# Fitting a helical minibinder to a MarR family regulator

The site on this MarR family transcriptional regulator from Paenibacillus poses a problem of mixed chemistry. Its helices and loops present methionines, leucines and aromatic rings interspersed with charged side chains, so a partner has to cover greasy surface without leaving a charge stranded.

Target sequence: MPEQGYLEMEQSFRQLLRKMSNEWTKYVDRSFSKSQFLILEKLVKEGPQKVSSLAEALFITAGAITGMSDKLIAGGYAERIRTEEDRRVVFLDVTDKGREMVKVMSEYRLSIIKRMMQGLTDDDMTNMSRIFAHMIDNLDRGEGTAD

Starting binder, 94 residues: HSSSDMSPAEKMMRVFDTMFRLQMKLDQIEMKYDMLMDAKYGKDGKDGKDGKDGKDGKEKYMSDEEFERRFKKYLVPDFEEVARLLQELKELLQ

Co-folded model of the target and the binder:
């Protein structure tokens, strides 16, 4: 393929990835800061978290994590809880509303992909898969990895 | 599930979803790394307002050893997830 064809293909592929990522990011940003969303995802995936552990995991101050937690709580997405074992320790946990919001965001991600693939045929899908596999195989041979 | 058992459309849906999740994880890593670098080099604790040059926060910055500990604890697992997603993508395309 001519050198100009490679540049056009590379630019198109990067543009596709940017558009997918930007649409997702804009949707999330309508509801949360990036740090607030990371907290919410962590709570959904891992369960209740100590507020101090969240601050350490995000590399932020105690004041900053308290402010973010307060905003999530005010929105109804999270709540503070204490365990019976040590009432001095404050945990943050996701609410049903917070859990549903993360689910809605995941569904929106899939809808972006469905819209992107609208109008493609099964032959188009097969060809894309074959082309991607060929490119990956080329890169694997460059590493010396056995196939 | 082997990628050979899927319809072409189902396969490509999963390929793009995996690529999407990979990009999301990479964005999260970049964000967390930026936050870690801010913690190491110079936010003075005022939510980073003075930290453009980082010099005022020198005595608050993280040692190389503490940076390495936090990187290993909180970022390496994210890179391991990237590696897992890349392996999943390769398997879907085989």
């Amino acid at each position: 393929m001519p050198e100009q064809g490679y540049l056009e293909m590379e630019q198109s592929f990067r543009q596709l990835l940017r558009k997918m990522s930007n649409e997702w990011t804009k949707y999330v940003d309508r509801s949360f800061s990036k740090s607030q969303f990371l907290i919410l995802e962590k709570l959904v995936k891992e369960g209740p978290q100590k507020v101090s552990s969240l601050a350490e995991a995000l590399f932020i101050t105690a004041g900053a994590i308290t402010g973010m937690s307060d905003k999530l709580i005010a929105g109804g997405y999270a709540e503070r809880i204490r365990t019976e074992e040590d009432r001095r320790v404050v945990f943050l946990d996701v609410t049903d509303k917070g859990r549903e919001m993360v689910k809605v965001m995941s569904e929106y991600r899939l809808s972006i992909i469905k819209r992107m693939m609208q109008g493609l045929t099964d032959d188009d899908m097969t060809n894309m898969s074959r082309i991607f596999a060929h490119m990956i195989d080329n890169l694997d041979r460059g590493e010396g990895t056995a196939d | 599930h082997s990628s050979s058992d899927m319809s072409p459309a189902e396969k490509m849906m999963r390929v793009f979803d995996t690529m999407f999740r990979l990009q999301m994880k990479l964005d999260q890593i970049e964000m967390k790394y930026d936050m870690l670098m801010d913690a190491k080099y110079g936010k003075d604790g005022k939510d980073g307002k003075d930290g453009k040059d980082g010099k005022d926060g020198k005595e608050k910055y993280m040692s190389d050893e503490e940076f390495e500990r936090r990187f290993k604890k909180y970022l390496v697992p994210d890179f391991e997830e990237v590696a897992r997603l890349l392996q999943e993508l390769k398997e879907l395309l085989q």

Every structure here is computed, and each mutation's effect is inferred from how a prediction rates the interface, not from measurement. The binder lays its first helix along the site, with support from its second. Mutations are always in the binder, and each mutant is built on and compared with the incumbent, the best design so far.

## Glutamate in place of Met35

Glutamate in place of Met35 is predicted to be harmful. The methionine, on the first helix, lies against target Leu58 and Phe59, and the mutant cannot be placed with confidence. A carboxylate probably pays to shed water beside these nonpolar residues and gets little back.

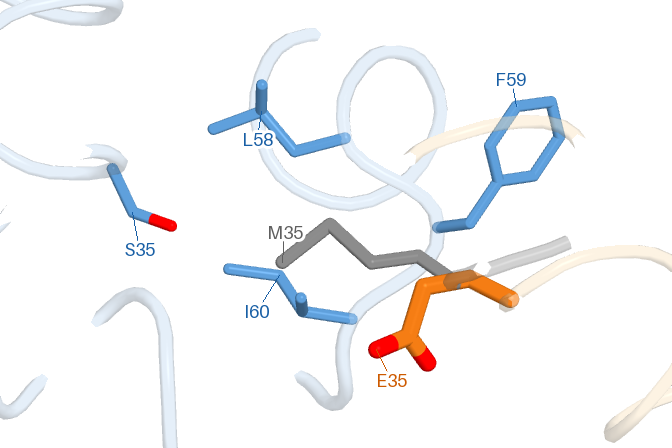
Glutamate (orange) in place of Met35 (gray), with target Ser35, Leu58, Phe59 and Ile60 in blue. Only one of the repeated predictions is pictured each time, with dashes for its possible hydrogen bonds; the text goes by what most predictions agree on, which may be fewer bonds.

## Aspartate in place of Met13, arginine in place of Phe16

Aspartate in place of Met13, with arginine in place of Phe16, is predicted to be very harmful. Met13 covers target Leu110, Ile113 and Lys114, while Phe16 meets target Ile113, Met116 and Met117. No reliable arrangement survives, plausibly because charges now face a largely oily surface, though either mutation could be responsible.

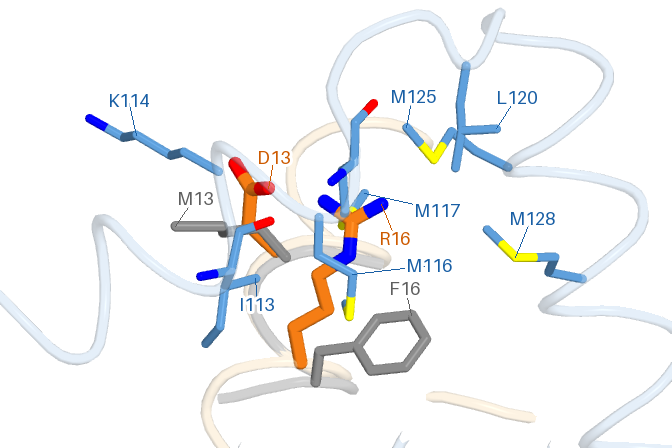
Aspartate 13 and arginine 16, overlaid on the earlier pose, near target Ile113, Met116 and Met117.

## Tryptophan for Ala9, isoleucine for Phe20, glutamine for Arg70, isoleucine for Lys90

This mutant has tryptophan in place of Ala9, isoleucine in place of Phe20, glutamine in place of Arg70 and isoleucine in place of Lys90, and it is predicted to be severely harmful. Ala9 only grazes the target, but Phe20 nestles among target Met20, Trp24, Arg109, Ile112 and Ile113. Arg70 rests on target Phe59, and Lys90 pairs with target Asp140. With so much altered and the docking uncertain, no single cause stands out.

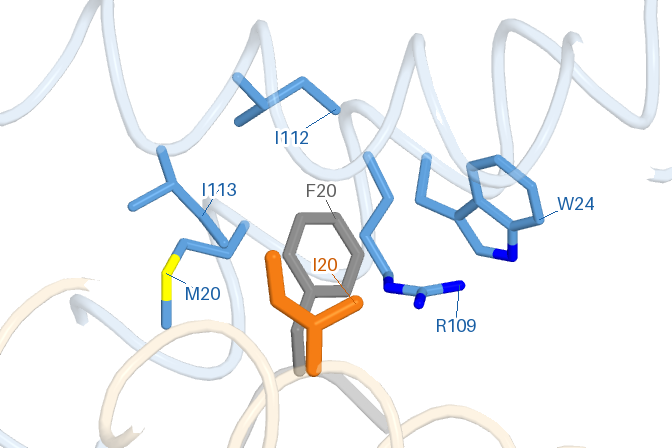
Isoleucine in place of Phe20, with target Met20, Trp24, Arg109, Ile112 and Ile113.

## Asparagine in place of Lys32, tryptophan in place of Leu93

Combining asparagine in place of Lys32 with tryptophan in place of Leu93 is predicted to be strongly harmful. Lys32 leans on target Leu38, and Leu93, on the second helix, fits against target Ser129, Phe132, Ala133 and Ile136. The mutant's position is unresolved. Asparagine may be too short, or the indole too bulky.

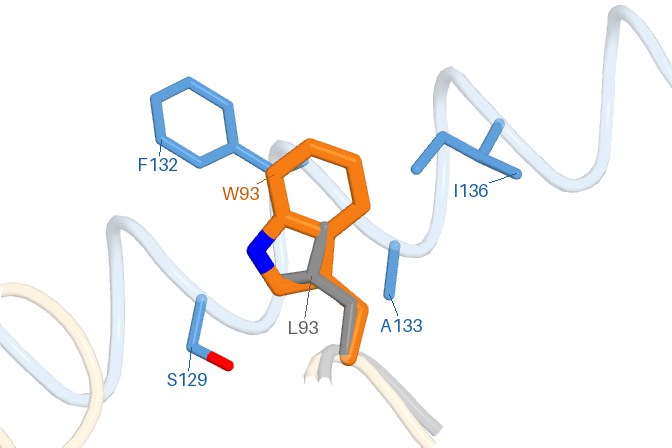
Tryptophan in place of Leu93, overlaid on the earlier pose, beside target Ser129, Phe132, Ala133 and Ile136.

## Phenylalanine in place of Met13

Phenylalanine in place of Met13 is predicted to be helpful. The ring keeps target Leu110 and Ile113 and trades target Lys114 for Met117, while binder Phe16 picks up target Met128. A broad, rigid side chain seems to fill this hydrophobic patch better than a flexible one. This mutant becomes the incumbent.

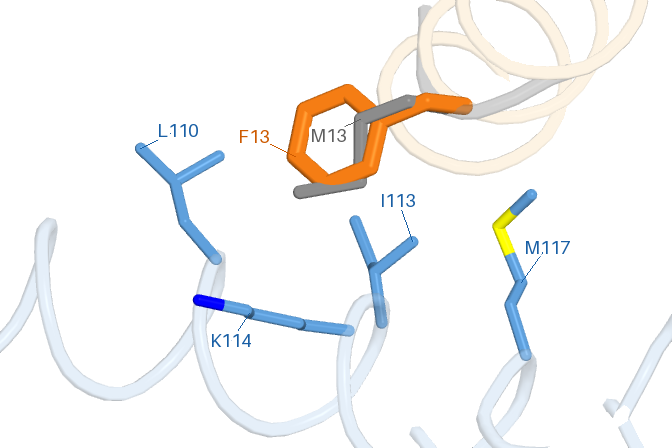
Phenylalanine in place of Met13, with target Leu110, Ile113, Lys114 and Met117.

## Arginine in place of Ala9

Arginine in place of Ala9 is predicted to be helpful, and is carried forward. Where alanine hardly reaches the target, arginine forms a salt bridge with target Asp122, hydrogen bonds to the backbone of target Met117 and Leu120, and lies along target Met125. Its length and guanidinium group appear well matched to the carbonyls and acid around this loop.

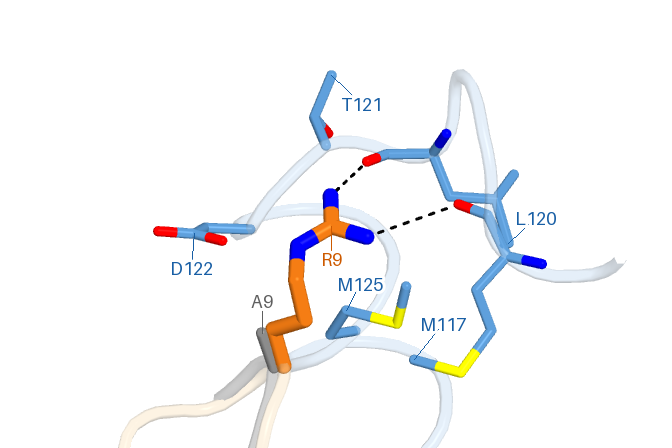
Arginine in place of Ala9, with target Met117, Leu120, Asp122 and Met125.

## Histidine in place of Tyr74

Histidine in place of Tyr74 is predicted to be harmless but brings no gain, so tyrosine stays. The smaller ring on the second helix still touches target Glu56, Ala57 and Phe59, although the hydrogen bond to Glu56 goes. That bond seems dispensable while a ring remains.

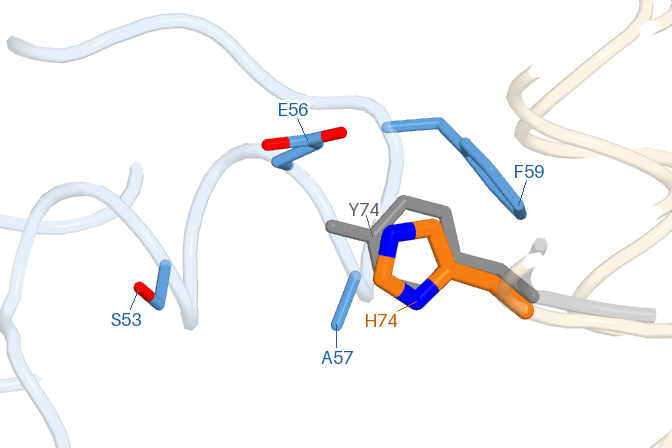
Histidine in place of Tyr74, with target Glu56, Ala57 and Phe59.

## Isoleucine in place of Asp17

On its own, isoleucine in place of Asp17 is predicted to be very harmful. The aspartate forms a salt bridge with target Arg109 and touches target Ile113; without it, the model finds no convincing complex. Despite the greasy surroundings, the target's arginine probably needs a countercharge when the helix covers it.

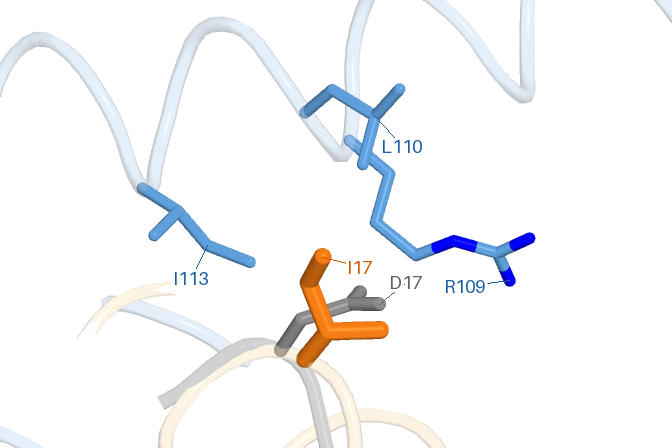
Isoleucine in place of Asp17, with target Arg109, Leu110 and Ile113.

## Tyrosine in place of Arg69

With tyrosine in place of Arg69, the change is predicted to be harmless, and the incumbent stands. The salt bridge to target Glu56 gives way to a glancing contact. Unlike the pair at binder Asp17, this one appears to contribute little, perhaps because water competes for it.

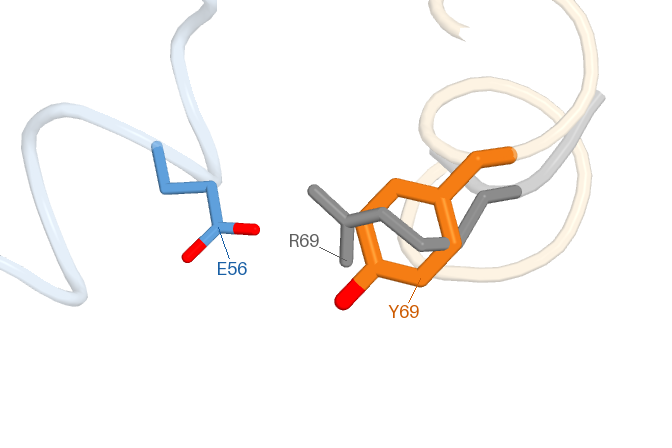
Tyrosine in place of Arg69, beside target Glu56.

## Methionine for Phe20, lysine for Gln23, phenylalanine for Met31, alanine for Gly54

Methionine in place of Phe20, lysine in place of Gln23, phenylalanine in place of Met31 and alanine in place of Gly54 are together predicted to be harmless; none is kept. The new methionine preserves most of the ring's packing but loses target Ser21 and Ile112. The lysine settles against target Ser21, the phenylalanine adds target Ser35, and loop position 54 stays clear of the interface. Small gains and losses may cancel.

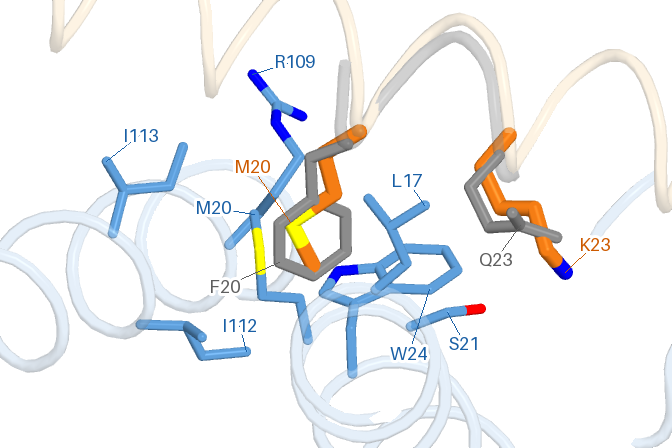
Methionine in place of Phe20 and lysine in place of Gln23, with target Met20, Ser21, Trp24 and Arg109.

## Histidine in place of Asp27, tyrosine in place of Ala39

Histidine in place of Asp27, paired with tyrosine in place of Ala39, is predicted to be harmful. The aspartate's hydrogen bond to target Ser21 disappears, and histidine merely brushes target Lys34. Tyrosine gets no better purchase on target Phe59 than alanine does. Binder Lys32 also shifts from target Leu38 to Phe59, and binder Met35 leaves target Leu58, so the lost bond is only one suspect.

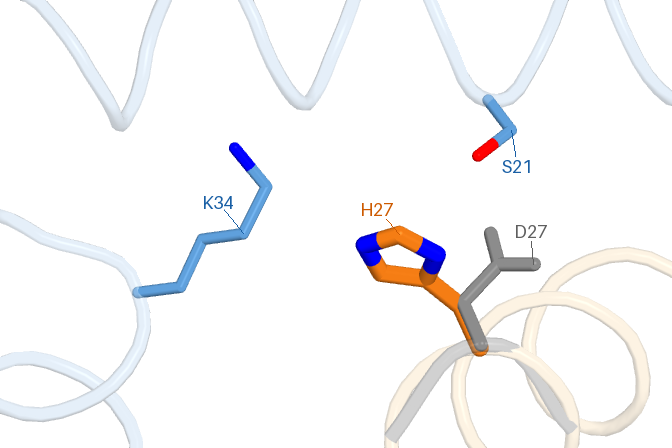
Histidine in place of Asp27, with target Ser21 and Lys34.

## Phenylalanine in place of Met31, leucine in place of Lys32

Introducing phenylalanine in place of Met31 and leucine in place of Lys32 is predicted to be helpful, giving a new incumbent. Position 31 still meets target Lys34 and Leu38, while position 32 extends from target Leu38 to Leu58 and Phe59. Better hydrophobic cover plausibly outweighs two losses: binder Gln28's hydrogen bond to target Glu41 and binder Met35's contact with target Leu58. Neither mutation is tested alone, so they share the credit.

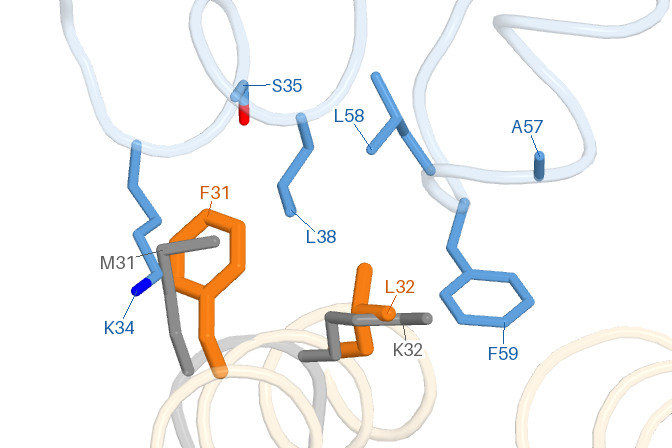
Phenylalanine 31 and leucine 32, with target Lys34, Leu38, Leu58 and Phe59.

## Isoleucine in place of Leu36

Conservative as it looks, isoleucine in place of Leu36 is predicted to be harmful. Both isomers touch target Phe59, so local contacts do not explain it. Beta branching may suit the helix less well, and binder Glu66 now sits near the like-charged target Glu56.

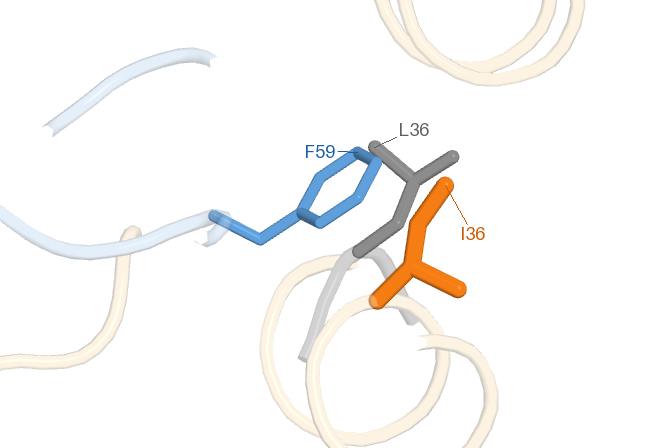
Isoleucine in place of Leu36, beside target Phe59.

## Valine for Arg9, tyrosine for Phe20, glycine for Phe31, leucine for Met35

A mutant with valine in place of Arg9, tyrosine in place of Phe20, glycine in place of Phe31 and leucine in place of Met35 is predicted to be severely harmful. No dependable pose emerges. Valine cannot reproduce the salt bridge to target Asp122, tyrosine brings a hydroxyl toward the cluster around target Trp24, and glycine leaves nothing to cover target Leu38. Leucine alters the contact with target Phe59. Any of these could contribute.

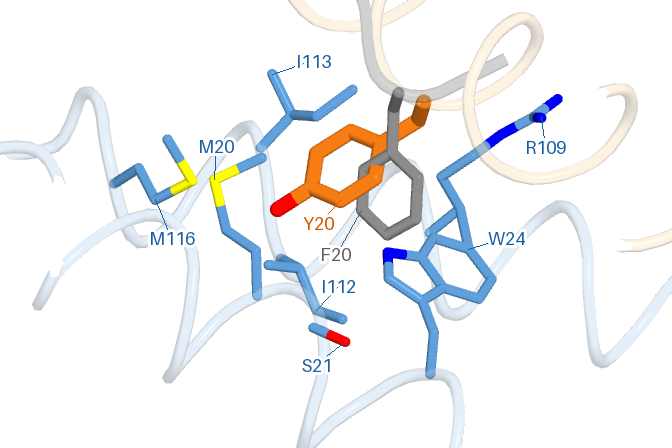
Tyrosine in place of Phe20, with target Met20, Trp24, Arg109, Ile112 and Ile113.

## Asparagine in place of Phe13 and Leu36

Asparagine in place of both Phe13 and Leu36 is predicted to be very harmful. Phe13 spans target Leu110, Ile113, Lys114 and Met117, and Leu36 covers target Phe59. The model loses confidence in the complex, probably because short polar amides replace nonpolar packing toward both ends of the helix.

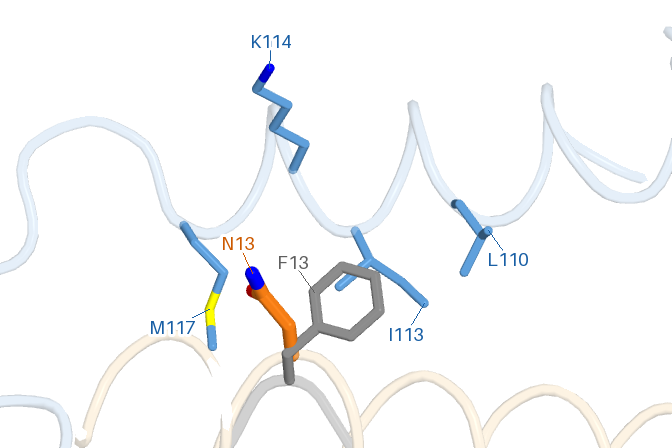
Asparagine in place of Phe13, with target Leu110, Ile113, Lys114 and Met117.

## Arginine in place of Lys11

Arginine in place of Lys11 is predicted to be harmless and is not adopted. Both side chains carry the same charge and only skim target Ser129, so the interface hardly changes.

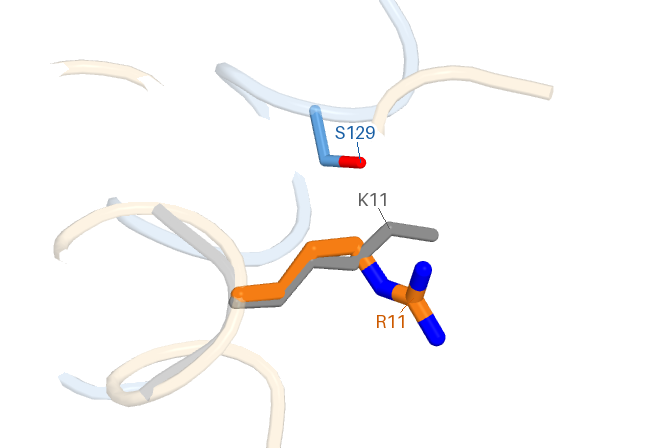
Arginine in place of Lys11, beside target Ser129.

## Isoleucine for Met24, glutamine for Glu30 and Met35, leucine for Arg70

Isoleucine in place of Met24, glutamine in place of both Glu30 and Met35, and leucine in place of Arg70 are jointly predicted to be helpful, and all are retained. Gln35 keeps target Phe59 and hydrogen bonds to the backbone of target Leu58; its neutral amide can donate to a carbonyl, as the earlier glutamate could not. Ile24 keeps target Trp24 but loses Arg109, Leu70 still meets target Glu56 and Phe59, and position 30 has no lasting contact.

Elsewhere, binder Gln28 regains target Glu41 and binder Leu75 reaches target Phe59. Binder Glu66 again approaches target Glu56, so that proximity can be tolerated. The gain belongs to the set as a whole.

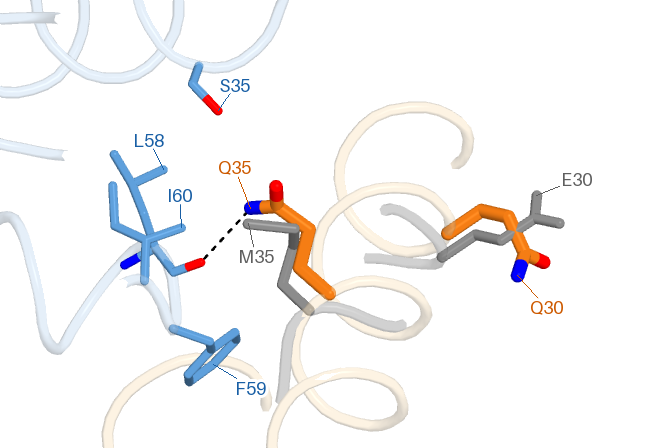
Glutamine in place of Glu30 and Met35, with target Ser35, Leu58, Phe59 and Ile60.

## Leucine in place of Met37, tyrosine in place of Asp78

Leucine in place of Met37 with tyrosine in place of Asp78 is predicted to be harmless, leaving the incumbent unchanged. Position 37 stays off the target, and the tyrosine newly touches target Leu38. An added contact need not improve the prediction.

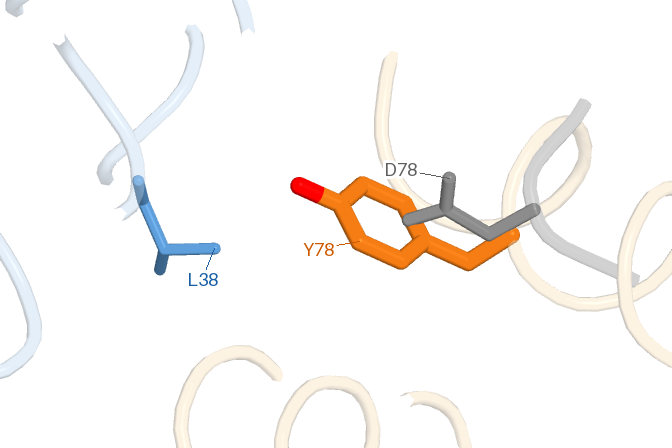
Tyrosine in place of Asp78, beside target Leu38.

## The resulting design

The best design carries Arg9, Phe13, Ile24, Gln30, Phe31, Leu32, Gln35 and Leu70. Its modelled interface is confident and rates far above the starting one.

Final binder: HSSSDMSPREKMFRVFDTMFRLQIKLDQIQFLYDQLMDAKYGKDGKDGKDGKDGKDGKEKYMSDEEFERLFKKYLVPDFEEVARLLQELKELLQ

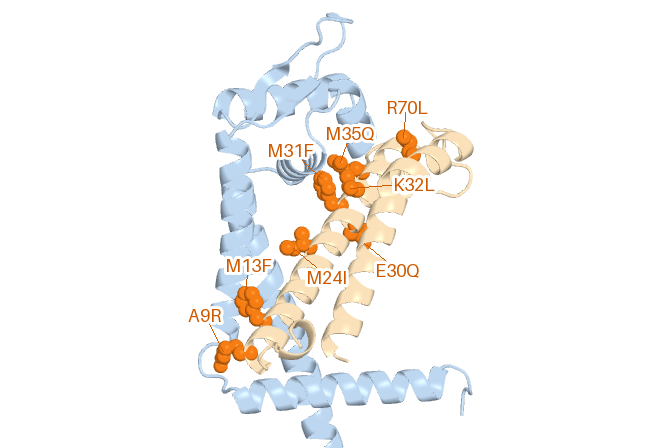
The final complex, with the target pale blue, the binder pale orange and side chains that differ from the start as orange spheres.

## What this target wants

The predictions favor a hydrophobic face on the binder's first helix. Phenylalanine at 13 suits the patch around target Ile113 and Met117, with binder Met12 and Phe16 packing alongside. Binder Phe20 fills the cluster around target Trp24, where methionine is tolerated in one combination. Farther along, the favored design covers target Leu38, Leu58 and Phe59 with Phe31, Leu32 and Leu36.

Polar groups are favored where they have a specific partner: binder Asp17 at target Arg109, binder Arg9 at target Asp122 and the nearby backbone, and, less certainly, binder Asp27 at target Ser21 and binder Gln35 at the backbone of target Leu58. Binder positions 11, 69 and 74 accept the alternatives tried.

The clearest things to avoid are isoleucine replacing the acid at binder position 17, glutamate at 35 and isoleucine at 36. Combined mutations also argue against charged or small polar residues on the hydrophobic face. Whether any of these designs binds remains a question for experiment.